# Side-chain swaps in a minibinder against a Paenibacillus iron-sulfur cluster biosynthesis family protein

The surface covered by the binder comprised a short helical stretch, bearing arginine and several hydrophobic side chains, and neighbouring loops with acidic and polar residues. It belonged to an iron-sulfur cluster biosynthesis family protein from Paenibacillus, possibly one domain of it, and a 65-residue minibinder met it with two helices. All structures and effects on binding reported here were computed, not measured.

Target sequence: MTLTSSASEQLAKRLGGHPGTLRLVYDSEGCGCAVDGVAALWITGAPENGDVSVADGPPAGIWIDPRQLIFFEDNVKLDYREHARSFRLYSDNQIYSGSLSVIDRRPAPIV

Starting binder sequence: NIEEIFLRIRLIEISRIIERIIRRIIEALKNPGSEKNREDLAWYLRQLRIYLYLYMIVRYLLRHQ

The two are predicted to dock like this:
């Protein structure tokens, strides 16, 4: 998995200067009505036990549950399109998401 | 026919997922004594059934164009 410089810069903004890791997920069970699953990125505090790395960053490593590798080609790209203000996850063969969700799952700071 | 093109593309994508599932099943069968590999194998077999069913649905829809 490779990131464009625009994707790396935008992910750094989403991290907000706080430590975190990224997790690539594929939701094939969410609606039960689609023939497609939905890819997303999660910002987490640390990789889950058993996760494998698919990118080193920058700004952070991207990890995946190895069971979910069946849903992705070996070499996918992550880009951020500034005019659309959206992430695009794609390969030479297919588009996985034209508007990839990035969801921050880190606990909110307690004041 | 845009609808037919979409279904043909989807059929190819499902086939690629099935191929990756089969490769993972073969890999898990290399060490069948591992509890992790047995659990992973059960999950991959479930995914195989789902995606074979989806393959059949898409082929059915193509046949009724």

Each candidate carried one swap and was compared with the parent sequence, the best design up to that point.

## Candidate 1: Q47I

Q47I, in the binder's second helix, ranked worse. Gln47 had rested against target Ile70, whereas isoleucine met Phe71 instead. Binder Arg10 also lost its hydrogen bond to the target's Val35 backbone and its packing against Asp36, suggesting that the branched side chain disturbed the wider fit.

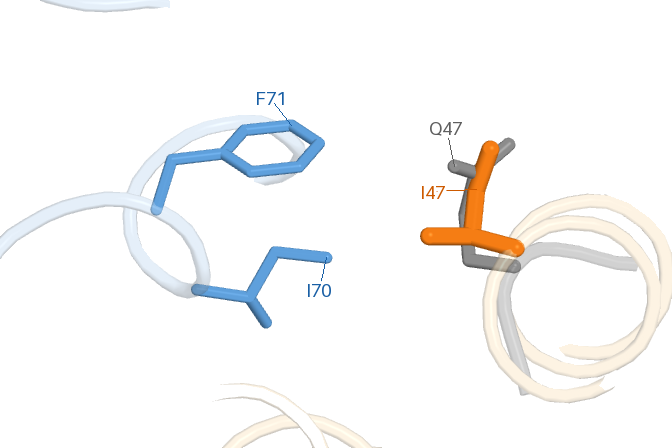
Q47I beside target Ile70 and Phe71, with the old side chain in gray, the new one in orange and target residues in blue. In every panel, a dashed line is a polar contact in that particular model; a bond that most other predictions lack is treated as absent in the text.

## Candidate 2: R10H

R10H, in the first helix, left the ranking essentially unchanged. Arg10 had formed a salt bridge with target Asp36 and a hydrogen bond to the Val35 backbone. The shorter histidine only grazed Asp36, so those interactions appeared dispensable.

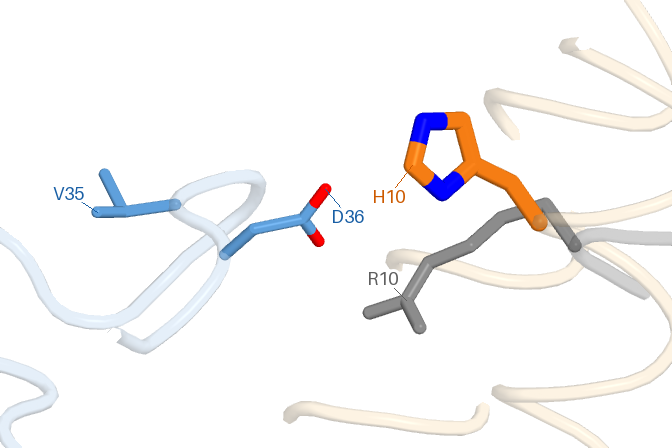
R10H with target Val35 and Asp36.

## Candidate 3: I9Q

I9Q gave a predicted gain. Ile9, in the first helix, had made no persistent contact with the target, while glutamine hydrogen-bonded to the backbone of target Asn93. An amide plausibly suited this polar loop better than a hydrocarbon did. The swap entered the parent sequence.

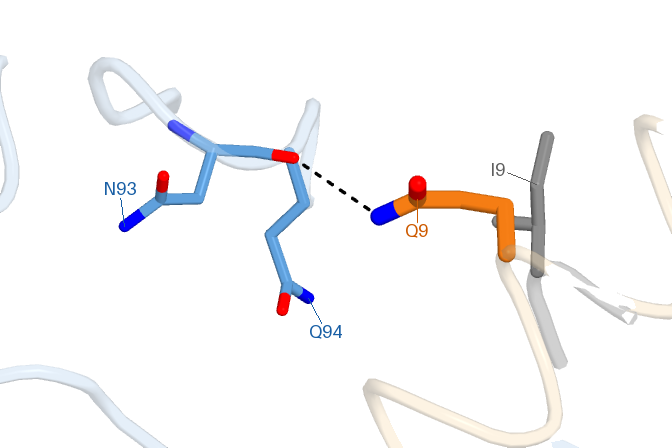
I9Q near target Asn93 and Gln94.

## Candidate 4: I21T

I21T ranked far lower. Ile21, in the first helix, had lain against target Ile70, and with threonine the binder could not be placed reliably. A smaller, more polar side chain may have weakened that hydrophobic contact in this parent sequence.

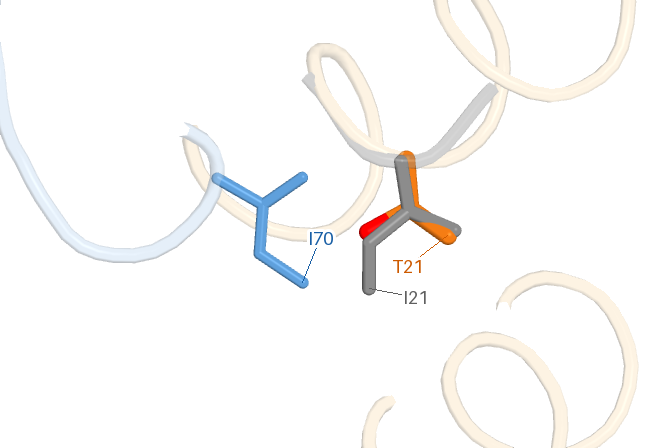
I21T near target Ile70, with the variant laid onto the earlier design's pose.

## Candidate 5: Y44I

Y44I produced a large predicted loss. Tyr44, in the second helix, had covered target Arg67 and Ile70, and the variant had no dependable binding pose. Isoleucine presumably could not replace a flat ring able to lie against both side chains.

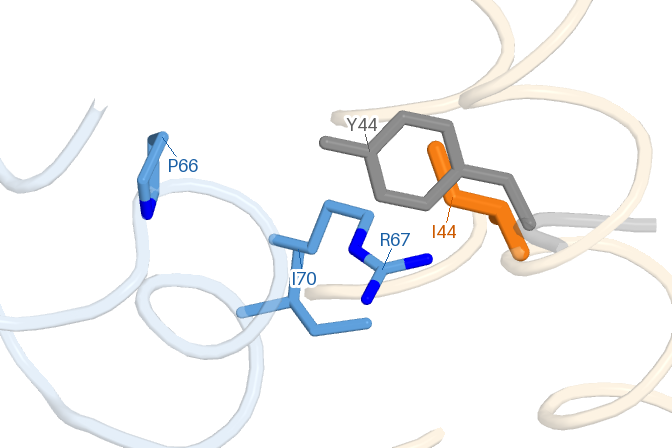
Y44I with target Pro66, Arg67 and Ile70.

## Candidate 6: E13K

With E13K, in the first helix, the ranking held level. Lysine leaned against target Gln94 as glutamate had, although binder Arg16 lost contact with target Asn93. The sign of the charge seemed to matter little here.

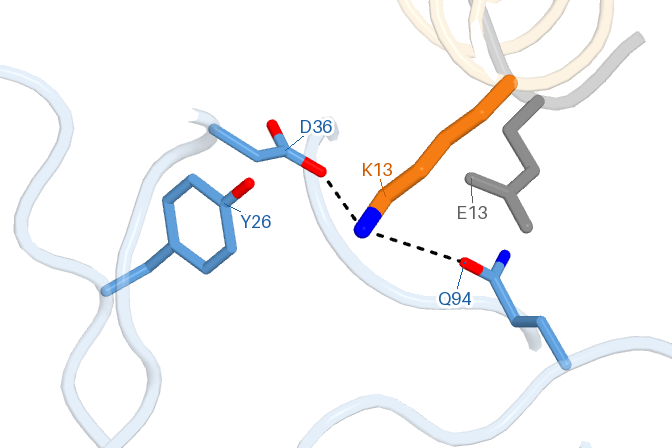
E13K with target Tyr26, Asp36 and Gln94.

## Candidate 7: Q9K

Q9K ranked about the same as the parent sequence. Lysine gave up the hydrogen bond to the target's Asn93 backbone, while binder Arg10 gained contact with target Val35. Either these changes offset each other, or the earlier gain owed more to replacing isoleucine with a polar residue than to the bond itself. Gln9 was retained.

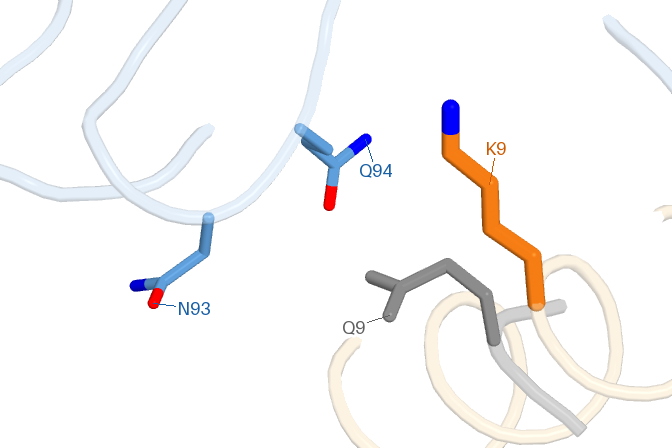
Q9K near target Asn93 and Gln94.

## Candidate 8: Y51H

Y51H, in the second helix, was neutral. Histidine sat against target Phe71 as tyrosine had, suggesting that a smaller aromatic ring was sufficient.

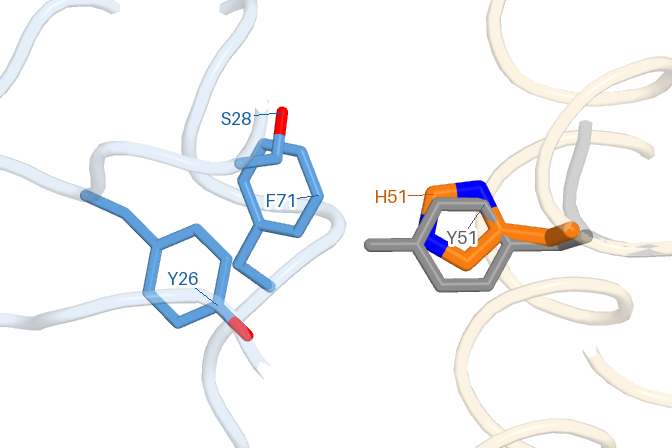
Y51H with target Tyr26, Ser28 and Phe71.

## Candidate 9: Q47A

Q47A led to a predicted loss. Alanine scarcely reached target Ile70, which glutamine had contacted. Both replacements at this position had thus reduced that contact and ranked lower, pointing to a need for glutamine's reach or polarity.

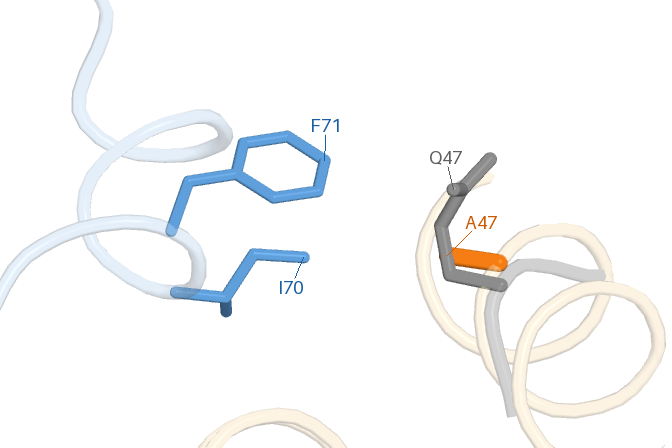
Q47A beside target Ile70 and Phe71.

## Candidate 10: E13T

E13T made no appreciable difference to the ranking. Threonine kept only a marginal contact with target Gln94, so glutamate's fuller contact had probably contributed little overall.

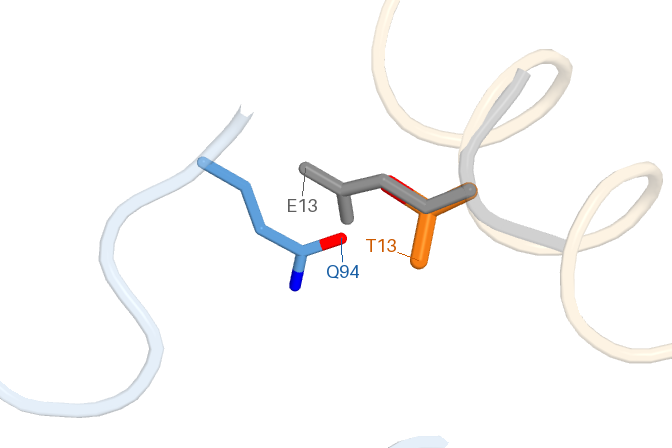
E13T next to target Gln94.

## Candidate 11: Y44W

Y44W ranked much worse. No trustworthy pose emerged to show whether tryptophan could reproduce tyrosine's contacts with target Arg67 and Ile70. Since isoleucine had fared similarly, the site seemed to need tyrosine's particular shape, or perhaps its hydroxyl, beyond hydrophobic bulk.

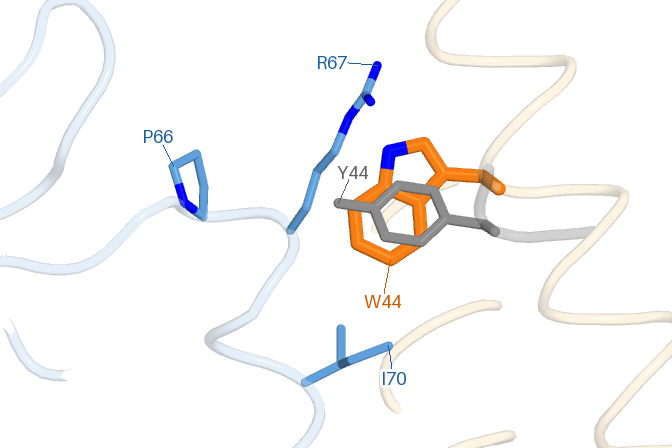
Y44W with target Pro66, Arg67 and Ile70.

## Candidate 12: R20F

R20F, in the first helix, caused a large predicted loss. Arg20 had lain along target Ile70 and hydrogen-bonded to its backbone, and the variant's placement was uncertain. Phenylalanine cannot donate that side-chain bond, on which this parent sequence may have depended.

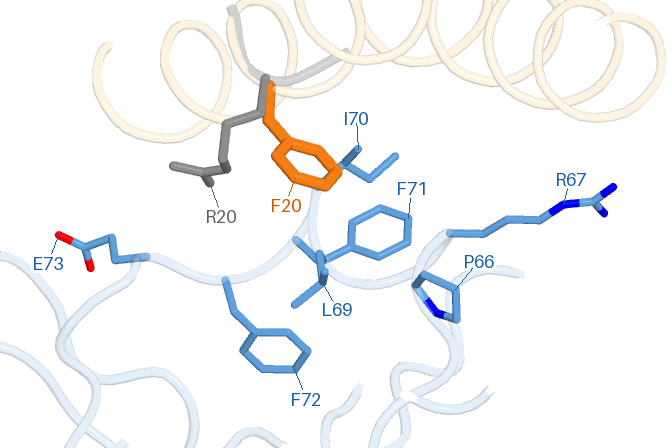
R20F near target Pro66, Arg67 and Leu69 through Glu73, with the variant laid onto the earlier design's pose.

## Candidate 13: E13I

E13I ranked higher and was carried forward. Isoleucine kept the contact with target Gln94, while binder Arg16 lost its contact with target Asn93, as it had with lysine. The contacts alone did not explain the gain. Isoleucine may have offered Gln94 more nonpolar surface than threonine, without the cost of partly burying a charge.

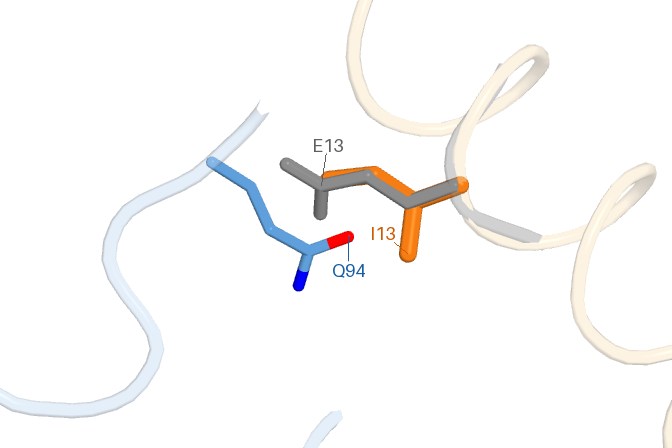
E13I next to target Gln94.

## Candidate 14: R10D

R10D ranked level with the new parent sequence. The salt bridge to target Asp36 disappeared and aspartate merely brushed Val35, but binder Ile14 and Tyr51 gained contacts with target Val35 and Ala34, respectively. These may have compensated, though the histidine result had already suggested that arginine was optional.

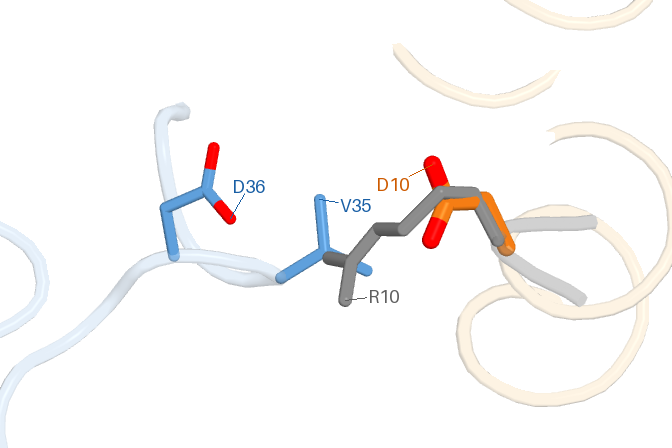
R10D with target Val35 and Asp36.

## Candidate 15: E39K

E39K, in the second helix, brought neither a predicted gain nor a loss. Both side chains made only glancing contact with target Arg67, probably too little for the charge reversal to matter. Binder Arg16 regained contact with target Asn93.

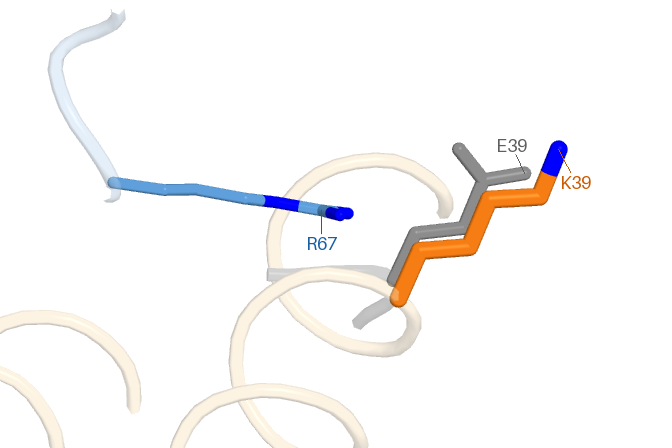
E39K near target Arg67.

## Candidate 16: I21T

I21T, now in a parent sequence containing Ile13, ranked better and was kept. Threonine made only faint contact with target Ile70, where isoleucine had fitted closely, so the contacts did not account for the gain. E13I was the only difference from the background in which this swap had ranked far lower. It may have steadied the interface enough to make the Ile21 contact unnecessary.

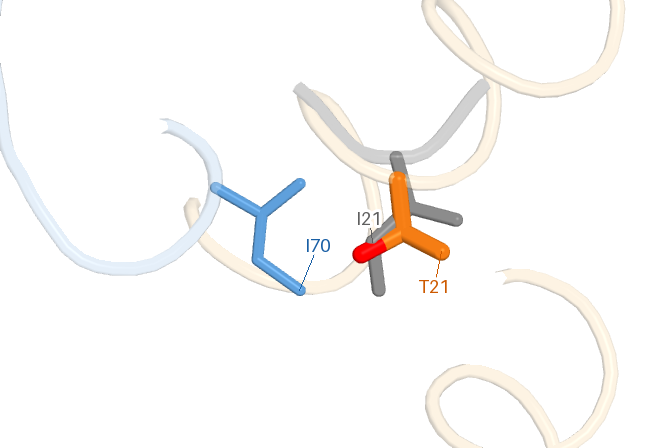
I21T beside target Ile70.

## Candidate 17: R24S

R24S, in the first helix, ranked far lower. Arg24 had rested against target Leu69, whereas serine made no lasting contact and the binder adopted a different pose. Arginine's long aliphatic stem had probably helped hold this end of the helix in position.

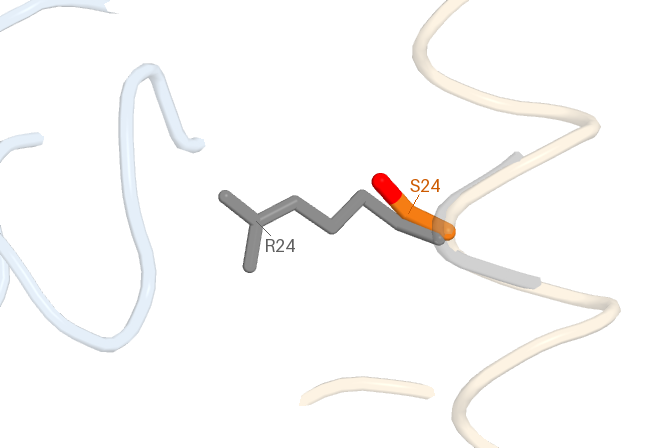
R24S with the old binder laid onto the new pose, where no target residue is close enough to be drawn.

## Candidate 18: I50E

I50E, in the second helix, resulted in a large predicted loss. Ile50 had no consistent target contact, yet the variant could not be positioned with confidence. Interface contacts therefore offered no explanation; the added charge may have disrupted packing within the binder.

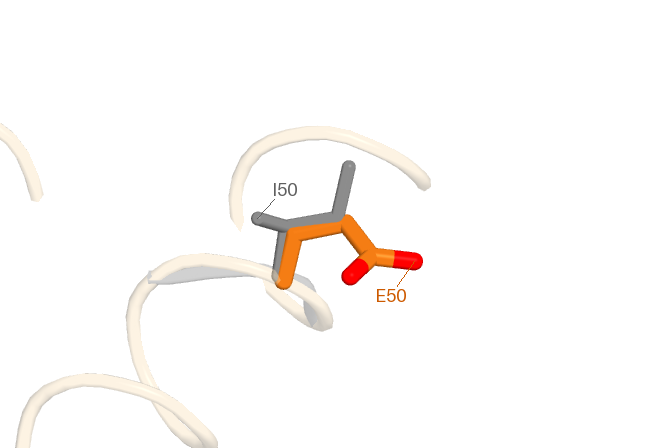
I50E laid onto the earlier design's pose, with no target residue close enough to be drawn.

## Candidate 19: R20F

R20F, in a parent sequence now carrying Ile13 and Thr21, ranked about the same. Phenylalanine stayed against target Ile70 but lost arginine's backbone hydrogen bond and its contact with Phe72. Binder Arg16 gained packing against target Glu73 and a hydrogen bond to Gln94, possibly making up the difference. The new tolerance could not be assigned to either intervening swap alone, and Arg20 was retained.

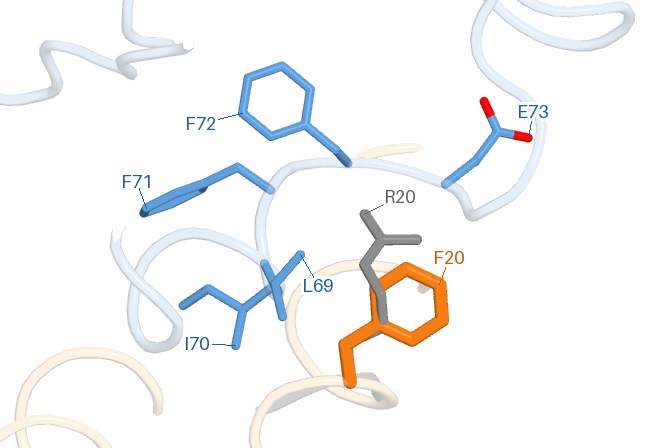
R20F with target Leu69, Ile70, Phe71, Phe72 and Glu73.

## The final design

The best design overall was candidate 16, which combined I9Q, E13I and I21T. It ranked far higher than the starting binder, and its interface was predicted with confidence.

Final binder sequence: NIEEIFLRQRLIIISRIIERTIRRIIEALKNPGSEKNREDLAWYLRQLRIYLYLYMIVRYLLRHQ

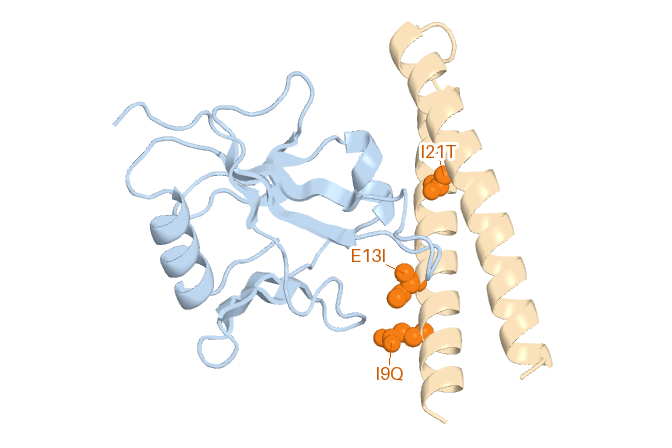
The final complex, with the target in pale blue, the binder in pale orange and the side chains that differ from the start as orange spheres.

## What this target wants from a binder

The predictions favored close coverage of the target's helical patch at Arg67, Leu69, Ile70 and Phe71. On the binder, this called for tyrosine at 44 against Arg67 and Ile70, glutamine at 47 against Ile70, and a long side chain such as arginine at 24 against Leu69. Arg20 was the safer choice beside the Ile70 backbone, since phenylalanine was tolerated only in the later background. Either tyrosine or histidine served at 51, against Phe71.

The final model also placed binder Trp43 and Ile17 on this patch and Leu54 against target Val35, with salt bridges from binder Asp40 to target Arg67 and binder Arg16 to target Glu73. None of those binder positions was varied.

Toward the target's loops, the predictions favored isoleucine at binder position 13 and a polar residue at 9, although the Gln9 hydrogen bond was not among the final contacts. Charge mattered little at 10 and 39. They disfavored isoleucine or tryptophan at 44, isoleucine or alanine at 47, serine at 24 and glutamate at 50. Threonine at 21 was favored only alongside Ile13, so a swap's predicted effect needed rechecking once the surrounding sequence had changed.